Researcher: A tryptophan in a loop stands out at this site on the target, a pentapeptide repeat-containing protein from Leucobacter sp. OH1287.

Target sequence: MSMEKLTRSQVKYMVARARSEKRLVLFQDVDLSGVNLENLDLRKVTFRRVKLYDTVFNRSDLRNATFMDCDLTRANFSFVDARNIHIRWCVFDPERWRVSDTCRLGSCER

Starting binder, a 90-residue minibinder: MIEEAVKEAKGQGKNDDETLSAVFDFIHDLLEDKLNKISSKSRLIQLAIMGRDKAEIKKSGKSFEDKLVDAEKFYYRRSKQLDEVIKAEQ

A model of the two together, with the target as the first chain:
Amino acid sequence: MSMEKLTRSQVKYMVARARSEKRLVLFQDVDLSGVNLENLDLRKVTFRRVKLYDTVFNRSDLRNATFMDCDLTRANFSFVDARNIHIRWCVFDPERWRVSDTCRLGSCER
Amino acid sequence: MIEEAVKEAKGQGKNDDETLSAVFDFIHDLLEDKLNKISSKSRLIQLAIMGRDKAEIKKSGKSFEDKLVDAEKFYYRRSKQLDEVIKAEQ
Repeated sequence: MSMEKLTRSQVKYMVARARSEKRLVLFQDVDLSGVNLENLDLRKVTFRRVKLYDTVFNRSDLRNATFMDCDLTRANFSFVDARNIHIRWCVFDPERWRVSDTCRLGSCER
Repeated sequence: MIEEAVKEAKGQGKNDDETLSAVFDFIHDLLEDKLNKISSKSRLIQLAIMGRDKAEIKKSGKSFEDKLVDAEKFYYRRSKQLDEVIKAEQ
């Protein structure tokens, strides 16, 4: 029932560790609601079944990131680099998504 | 159509919830070509509708079989709507 809640510091650590080990950076079945994830290098990170309600991604690099079955309600994506971002089965408000250009969408997670 | 996805998932030992998720993934794959034919703004809107509707179907108190019926209806609604958007943007 209750998902593990992670902090900004834990996210940064997990990203850095996975990259140093040349592993896929994957967050699965965790709660990142309301977490400040701004100004981070989140390229090629996969979020699967993650609570991202009110999460702040402002000014982060999300190129080639994947969001699958995530709750993105009220998540903030201002000034993100969203090139080749992949969204599948997420809950979000498209009116809040300020995308000016290259959002490529598909089933790239496989 | 979705019967094949259900059969495949059950053959893999998936429970009802996992089977329903596999059915939706199959539906996404069926719609993908159409999603790629519309503008990025329209695609984002369609993806938001799809995510909301799947969540509502999964959270319903309905039986597994009734949820499969809802998933099939969802496919036909989305496919028809995507055809209209494609036509409007040509």

How do the two meet?

Modeller: Every structure and binding outcome here comes from computation, with nothing measured. The tryptophan is the target's Trp89, surrounded by the binder's Phe24, His28, Met50, Lys54 and Phe74. The binder's Leu44, Leu47 and Ala48 cover a hydrophobic patch around the target's Phe92 and Pro94, while its Asp29 and Lys54 form salt bridges with the target's Arg88 and Asp69, respectively. Each design is compared with the template, meaning the best design so far.

Researcher: What happens with Met50Ile and Gly51Ser, in the binder's third helix?

Modeller: The design is predicted to bind much more weakly, and has no reliable placement on the target. In the template, Met50 lies against Trp89 and Gly51 grazes the target's Trp89, Cys90 and Val91. A branched isoleucine may fit poorly, or serine may crowd a spot that glycine leaves open. Either edit could be responsible.

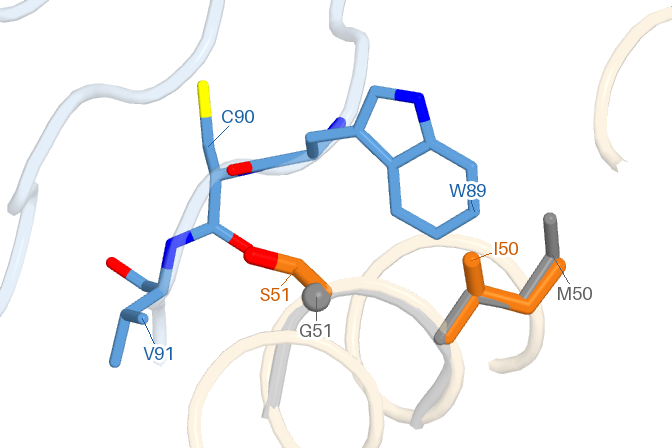
Met50Ile and Gly51Ser are overlaid on the template's pose, with old side chains gray, new ones orange and the target's Trp89, Cys90 and Val91 blue. Only one of the repeated predictions is pictured each time, with dashes for its possible hydrogen bonds; a bond that most other predictions lack is treated as absent in the text.

Researcher: And Phe24Tyr, Ser40His and Lys54Arg together?

Modeller: That design scores above the template and replaces it. Tyr24, in the second helix, keeps an aromatic ring against Trp89. Arg54 preserves both the Asp69 salt bridge and the contact with Trp89. Ser40 only brushed the target's Asp101 and Cys103, whereas His40 rests against its Gly106 and Ser107. That is the clearest change in contacts, but the credit cannot be divided.

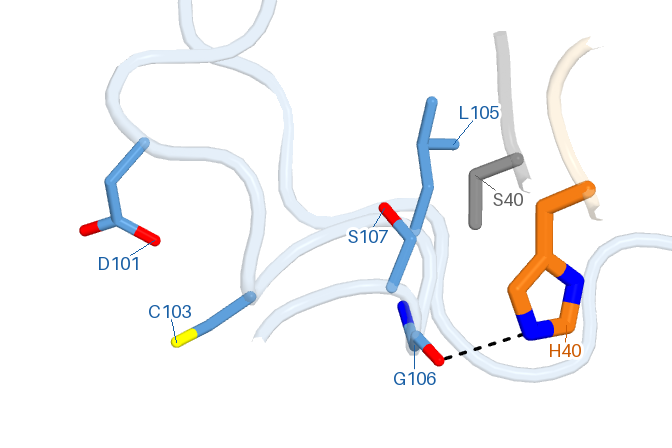
Ser40His is shown with the target's Asp101, Cys103, Gly106 and Ser107.

Researcher: What does Ala48Phe do?

Modeller: It is predicted to be very harmful, leaving the binder's position uncertain. Ala48 sits against the target's Phe92 and Pro94. Phenylalanine matches that hydrophobic chemistry, but there is probably no room for a ring where a methyl group already makes contact.

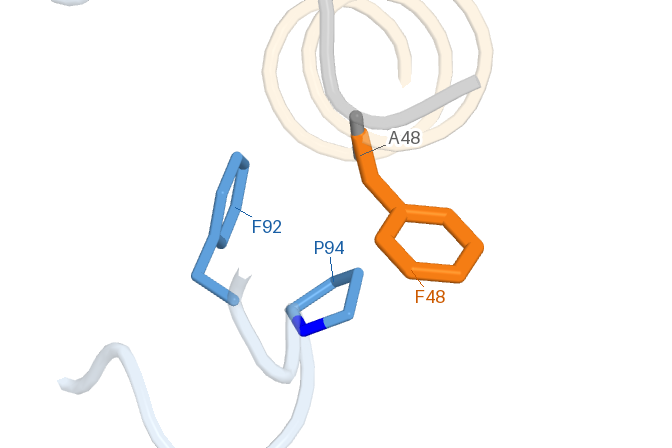
Ala48Phe is shown beside the target's Phe92 and Pro94.

Researcher: How about Tyr24Ile, His28Ile and Asp29Gln in the second helix?

Modeller: The design scores far below the template, and no dependable complex emerges. It removes the Tyr24 ring from Trp89, the His28 ring that touches Trp89 and hydrogen-bonds to Arg88, and the Asp29 charge that pairs with Arg88. Any of these losses could matter.

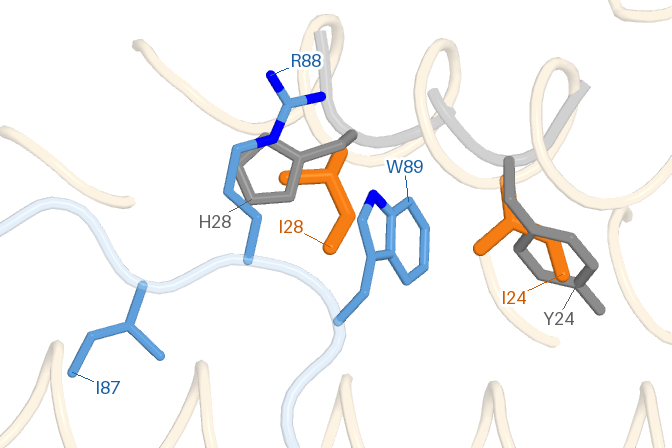
Tyr24Ile and His28Ile are shown near the target's Ile87, Arg88 and Trp89.

Researcher: What comes of Leu47Tyr?

Modeller: The binder is predicted to bind more weakly, so leucine stays. Leu47 contacts the target's Phe92, and tyrosine keeps that contact while also reaching Ile87. The contacts alone do not explain the loss, though a rigid ring with a polar hydroxyl may suit this greasy patch less well.

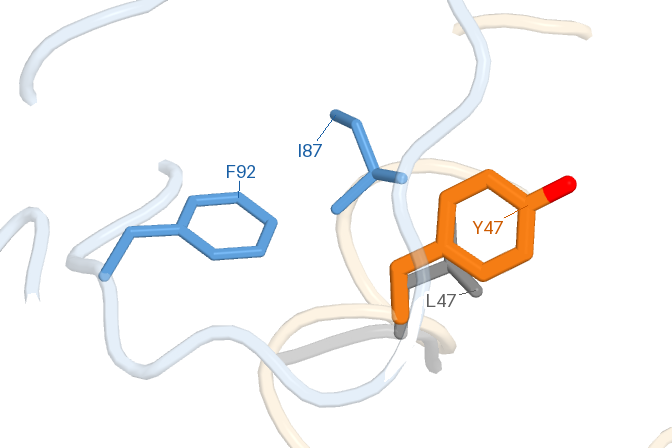
Leu47Tyr is shown with the target's Ile87 and Phe92.

Researcher: And His40Ser with Ile45Thr?

Modeller: The pair is predicted to be harmless, with no gain either, and the template is unchanged. Ser40 gives up Gly106 and Ser107 for glancing contact with the target's Cys103, Arg104 and Leu105. Thr45 only skims Pro94, which Ile45 leaned against. Neither original contact seems essential.

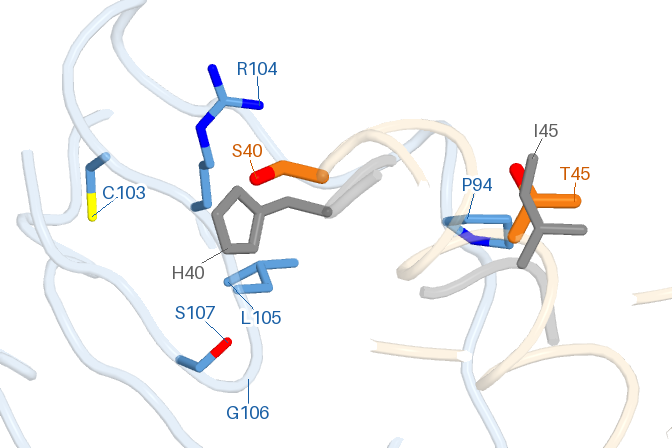
His40Ser and Ile45Thr are shown with the target's Pro94 and its stretch from Cys103 to Ser107.

Researcher: What about His28Val by itself?

Modeller: Predicted binding is much weaker, with no trustworthy arrangement of the chains. His28 lies against both Arg88 and Trp89 and hydrogen-bonds to the arginine. Valine is shorter, lacks a polar ring and is less suited to a helix. This suggests that losing His28 could have been enough to undo the earlier design carrying Ile28.

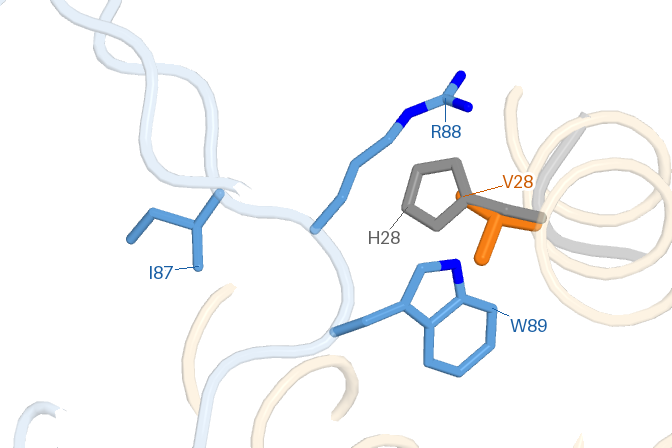
His28Val is overlaid on the template's pose near the target's Arg88 and Trp89.

Researcher: How does His40Asn fare?

Modeller: It scores about level with the template, which keeps histidine. Asn40 leaves Gly106 and Ser107 and just brushes Leu105, and the binder's Ile45 loses contact with Pro94. With serine and asparagine both tolerated, the earlier gain may owe more to Tyr24 or Arg54 than to His40.

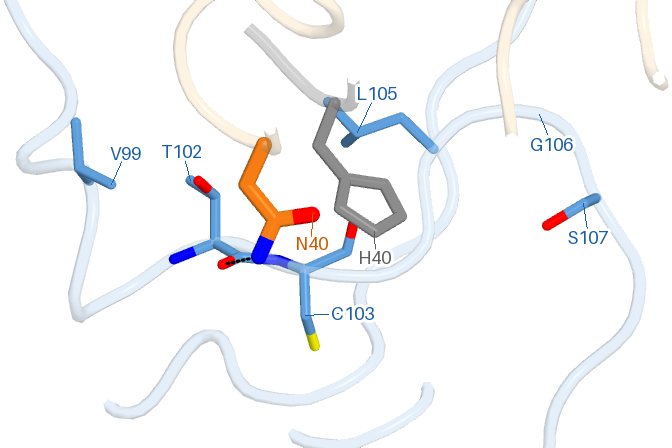
His40Asn is shown with the target's Leu105, Gly106 and Ser107.

Researcher: What about Arg43Trp in the third helix with Phe74Met in the fourth?

Modeller: This design is predicted to bind more tightly and becomes the template. Arg43 had no lasting partner on the target, while Trp43 lightly touches its Ile85 and Ile87. Met74 takes over from phenylalanine against Trp89. Elsewhere, the binder's Ile27 gains contact with Trp89 and its Leu47 with Ile87, although its Asp25 loses a hydrogen bond to Trp89. Better hydrophobic packing is a plausible cause, but neither edit is isolated.

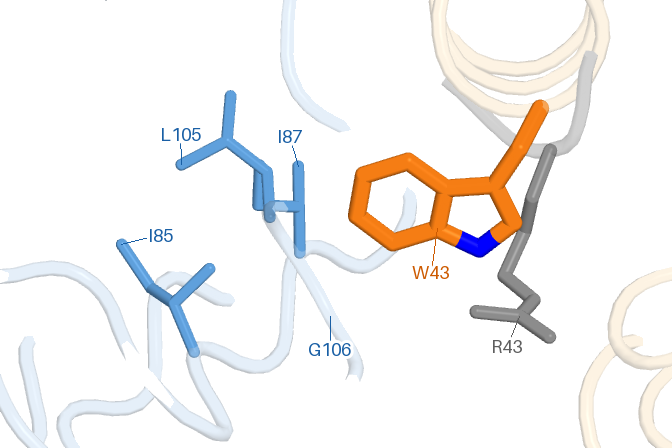
Arg43Trp is shown with the target's Ile85, Ile87, Leu105 and Gly106.

Researcher: And Ala48His, Gly51Ile and Met74Ile?

Modeller: Together they are predicted to be very harmful, and the binder finds no convincing pose. Histidine adds bulk where Ala48 meets Phe92 and Pro94, Ile51 adds bulk beside the target's Trp89 to Val91, and Ile74 replaces a flexible chain against Trp89 with a branched one. Crowding would fit the earlier results at positions 48 and 51, though no single edit can be blamed.

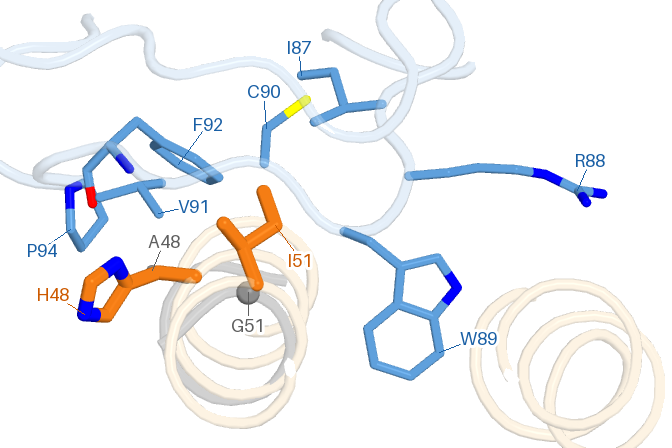
Ala48His and Gly51Ile are overlaid on the template's pose beside the target's Trp89, Val91, Phe92 and Pro94.

Researcher: What if Tyr24Phe and Trp43Arg restore those starting residues?

Modeller: The design falls far below the template. Phe24 keeps tyrosine's contact and backbone hydrogen bond with Trp89. Arg43 leaves Ile85 and Ile87 and merely grazes the target's Glu109. The binder's Leu47 also loses Ile87, while Arg54 gains a hydrogen bond to the Trp89 backbone. The lost hydrophobic contacts point toward Trp43 being useful, but the tyrosine hydroxyl disappears in the same design, so that remains an inference.

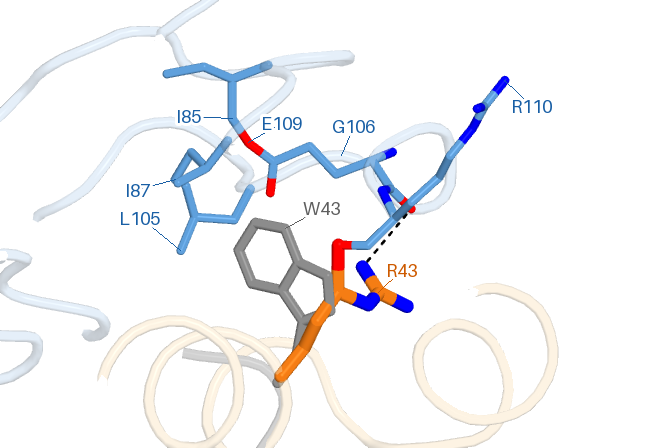
Trp43Arg is shown with the target's Ile85, Ile87 and Glu109.

Researcher: What does His40Asp do?

Modeller: It is predicted to be helpful, and is carried into the template. By this stage His40 lies against the target's Arg104 and hydrogen-bonds to it. Asp40 forms a salt bridge with that arginine and also contacts the target's Val99. The negative charge is the likely advantage, since neutral serine and asparagine brought no gain, albeit in an earlier template.

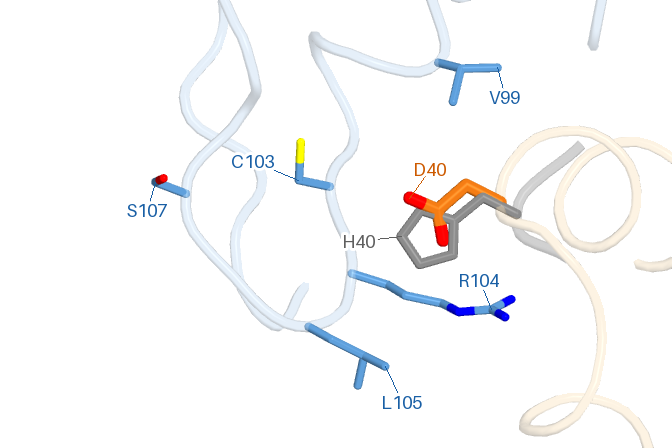
His40Asp is shown with the target's Val99 and Arg104.

Researcher: And Asp29Leu?

Modeller: Weaker binding is predicted, so aspartate stays. Leucine cannot keep the salt bridge with the target's Arg88 and finds no consistent contact in its place. The charge pair appears to be worth keeping.

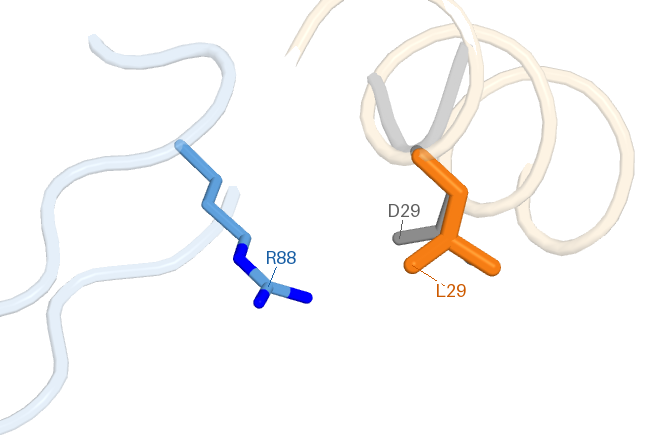
Asp29Leu is shown beside the target's Arg88.

Researcher: What about Ile38Asn, in the loop between the binder's second and third helices?

Modeller: It scores far below the template, with no reliable bound arrangement. Ile38 makes a backbone hydrogen bond to the target's Arg104, which asparagine could in principle make too, so that contact does not explain the result. A hydrophobic side chain may be needed to hold the binder's loop in shape.

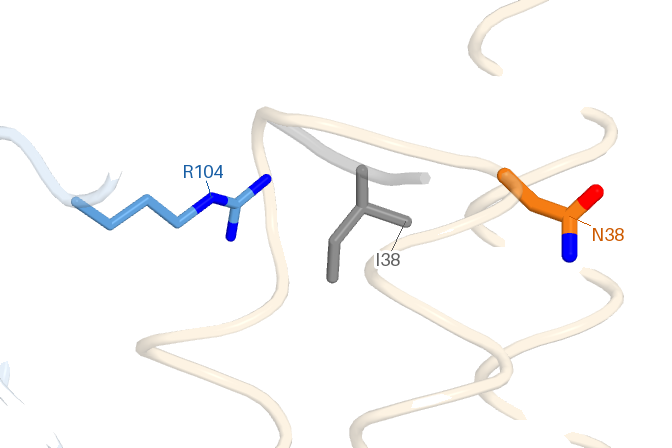
Ile38Asn is overlaid on the template's pose near the target's Arg104.

Researcher: How do Leu35Gly and Arg52Asn fare?

Modeller: The design is predicted to bind far more weakly, and its placement is unresolved. Leu35, in the second helix, makes a backbone hydrogen bond to Arg104, while Arg52, in the third, has no persistent target contact. Glycine could loosen its helix, but asparagine is also a poor helix former, so the cause stays open.

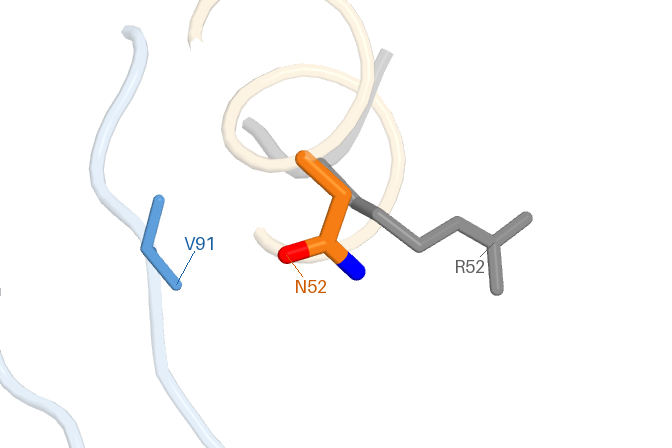
Arg52Asn is overlaid on the template's pose near the target's Val91.

Researcher: And Ile38Leu?

Modeller: It is predicted to be harmless, but offers no gain, so the template keeps Ile38. Leu38 loses the backbone hydrogen bond to Arg104 and makes no regular target contact. That bond therefore looks dispensable, and the contrast with asparagine suggests that hydrophobic character matters more here.

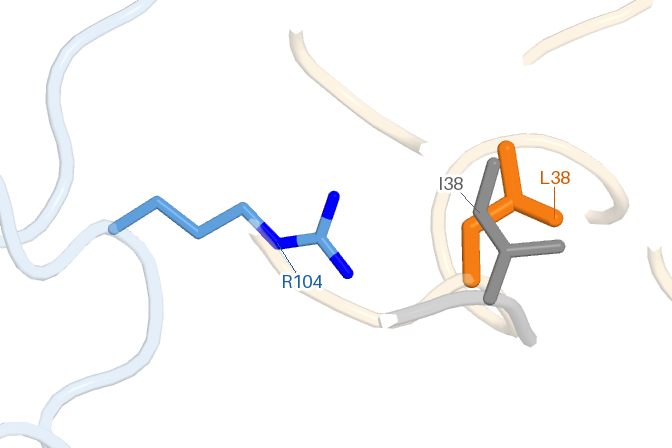
Ile38Leu is shown near the target's Arg104.

Researcher: Which design comes out best overall?

Modeller: The one carrying Phe24Tyr, Ser40Asp, Arg43Trp, Lys54Arg and Phe74Met relative to the start. It scores far above the starting binder, and its interface is predicted with confidence.

Its sequence: MIEEAVKEAKGQGKNDDETLSAVYDFIHDLLEDKLNKISDKSWLIQLAIMGRDRAEIKKSGKSFEDKLVDAEKMYYRRSKQLDEVIKAEQ

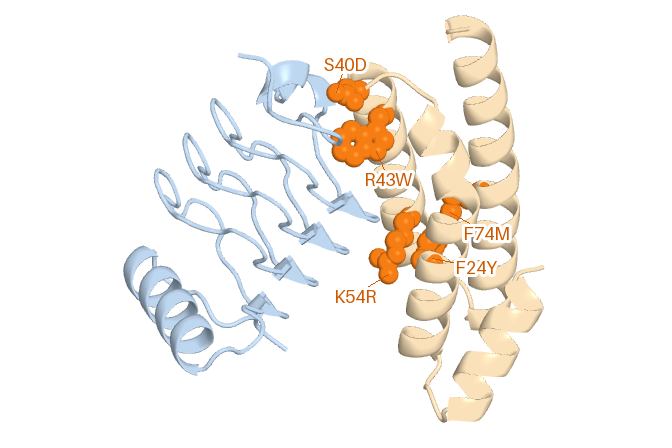
The whole final complex is shown with the target pale blue, the binder pale orange and side chains that differ from the start as orange spheres.

Researcher: So what does this target want from a binder?

Modeller: The predictions favor enclosing the target's Trp89 with rings and flexible chains, supplied here by the binder's Tyr24, Ile27, His28, Met50, Arg54 and Met74. His28, which also meets Arg88, has the most direct support. The target's Ile87, Phe92, Pro94 and Trp97 are covered by compact hydrophobic residues, the binder's Leu44, Leu47 and Ala48. The binder's Trp43, which ends up against Arg104, probably helps too.

They also favor complementary charges: the binder's Asp29 opposite Arg88, its Asp40 opposite Arg104, and its Arg54 and Lys58 opposite Asp69. Binder position 38 appears to need a hydrophobic side chain, whereas position 45 looks forgiving.

They argue against bulk at binder position 48, tyrosine at 47, small aliphatic residues at 28, losing the charge at 29 and asparagine at 38. Keeping Gly51 small and Leu35 in place also seems prudent, although that evidence comes only from combined edits.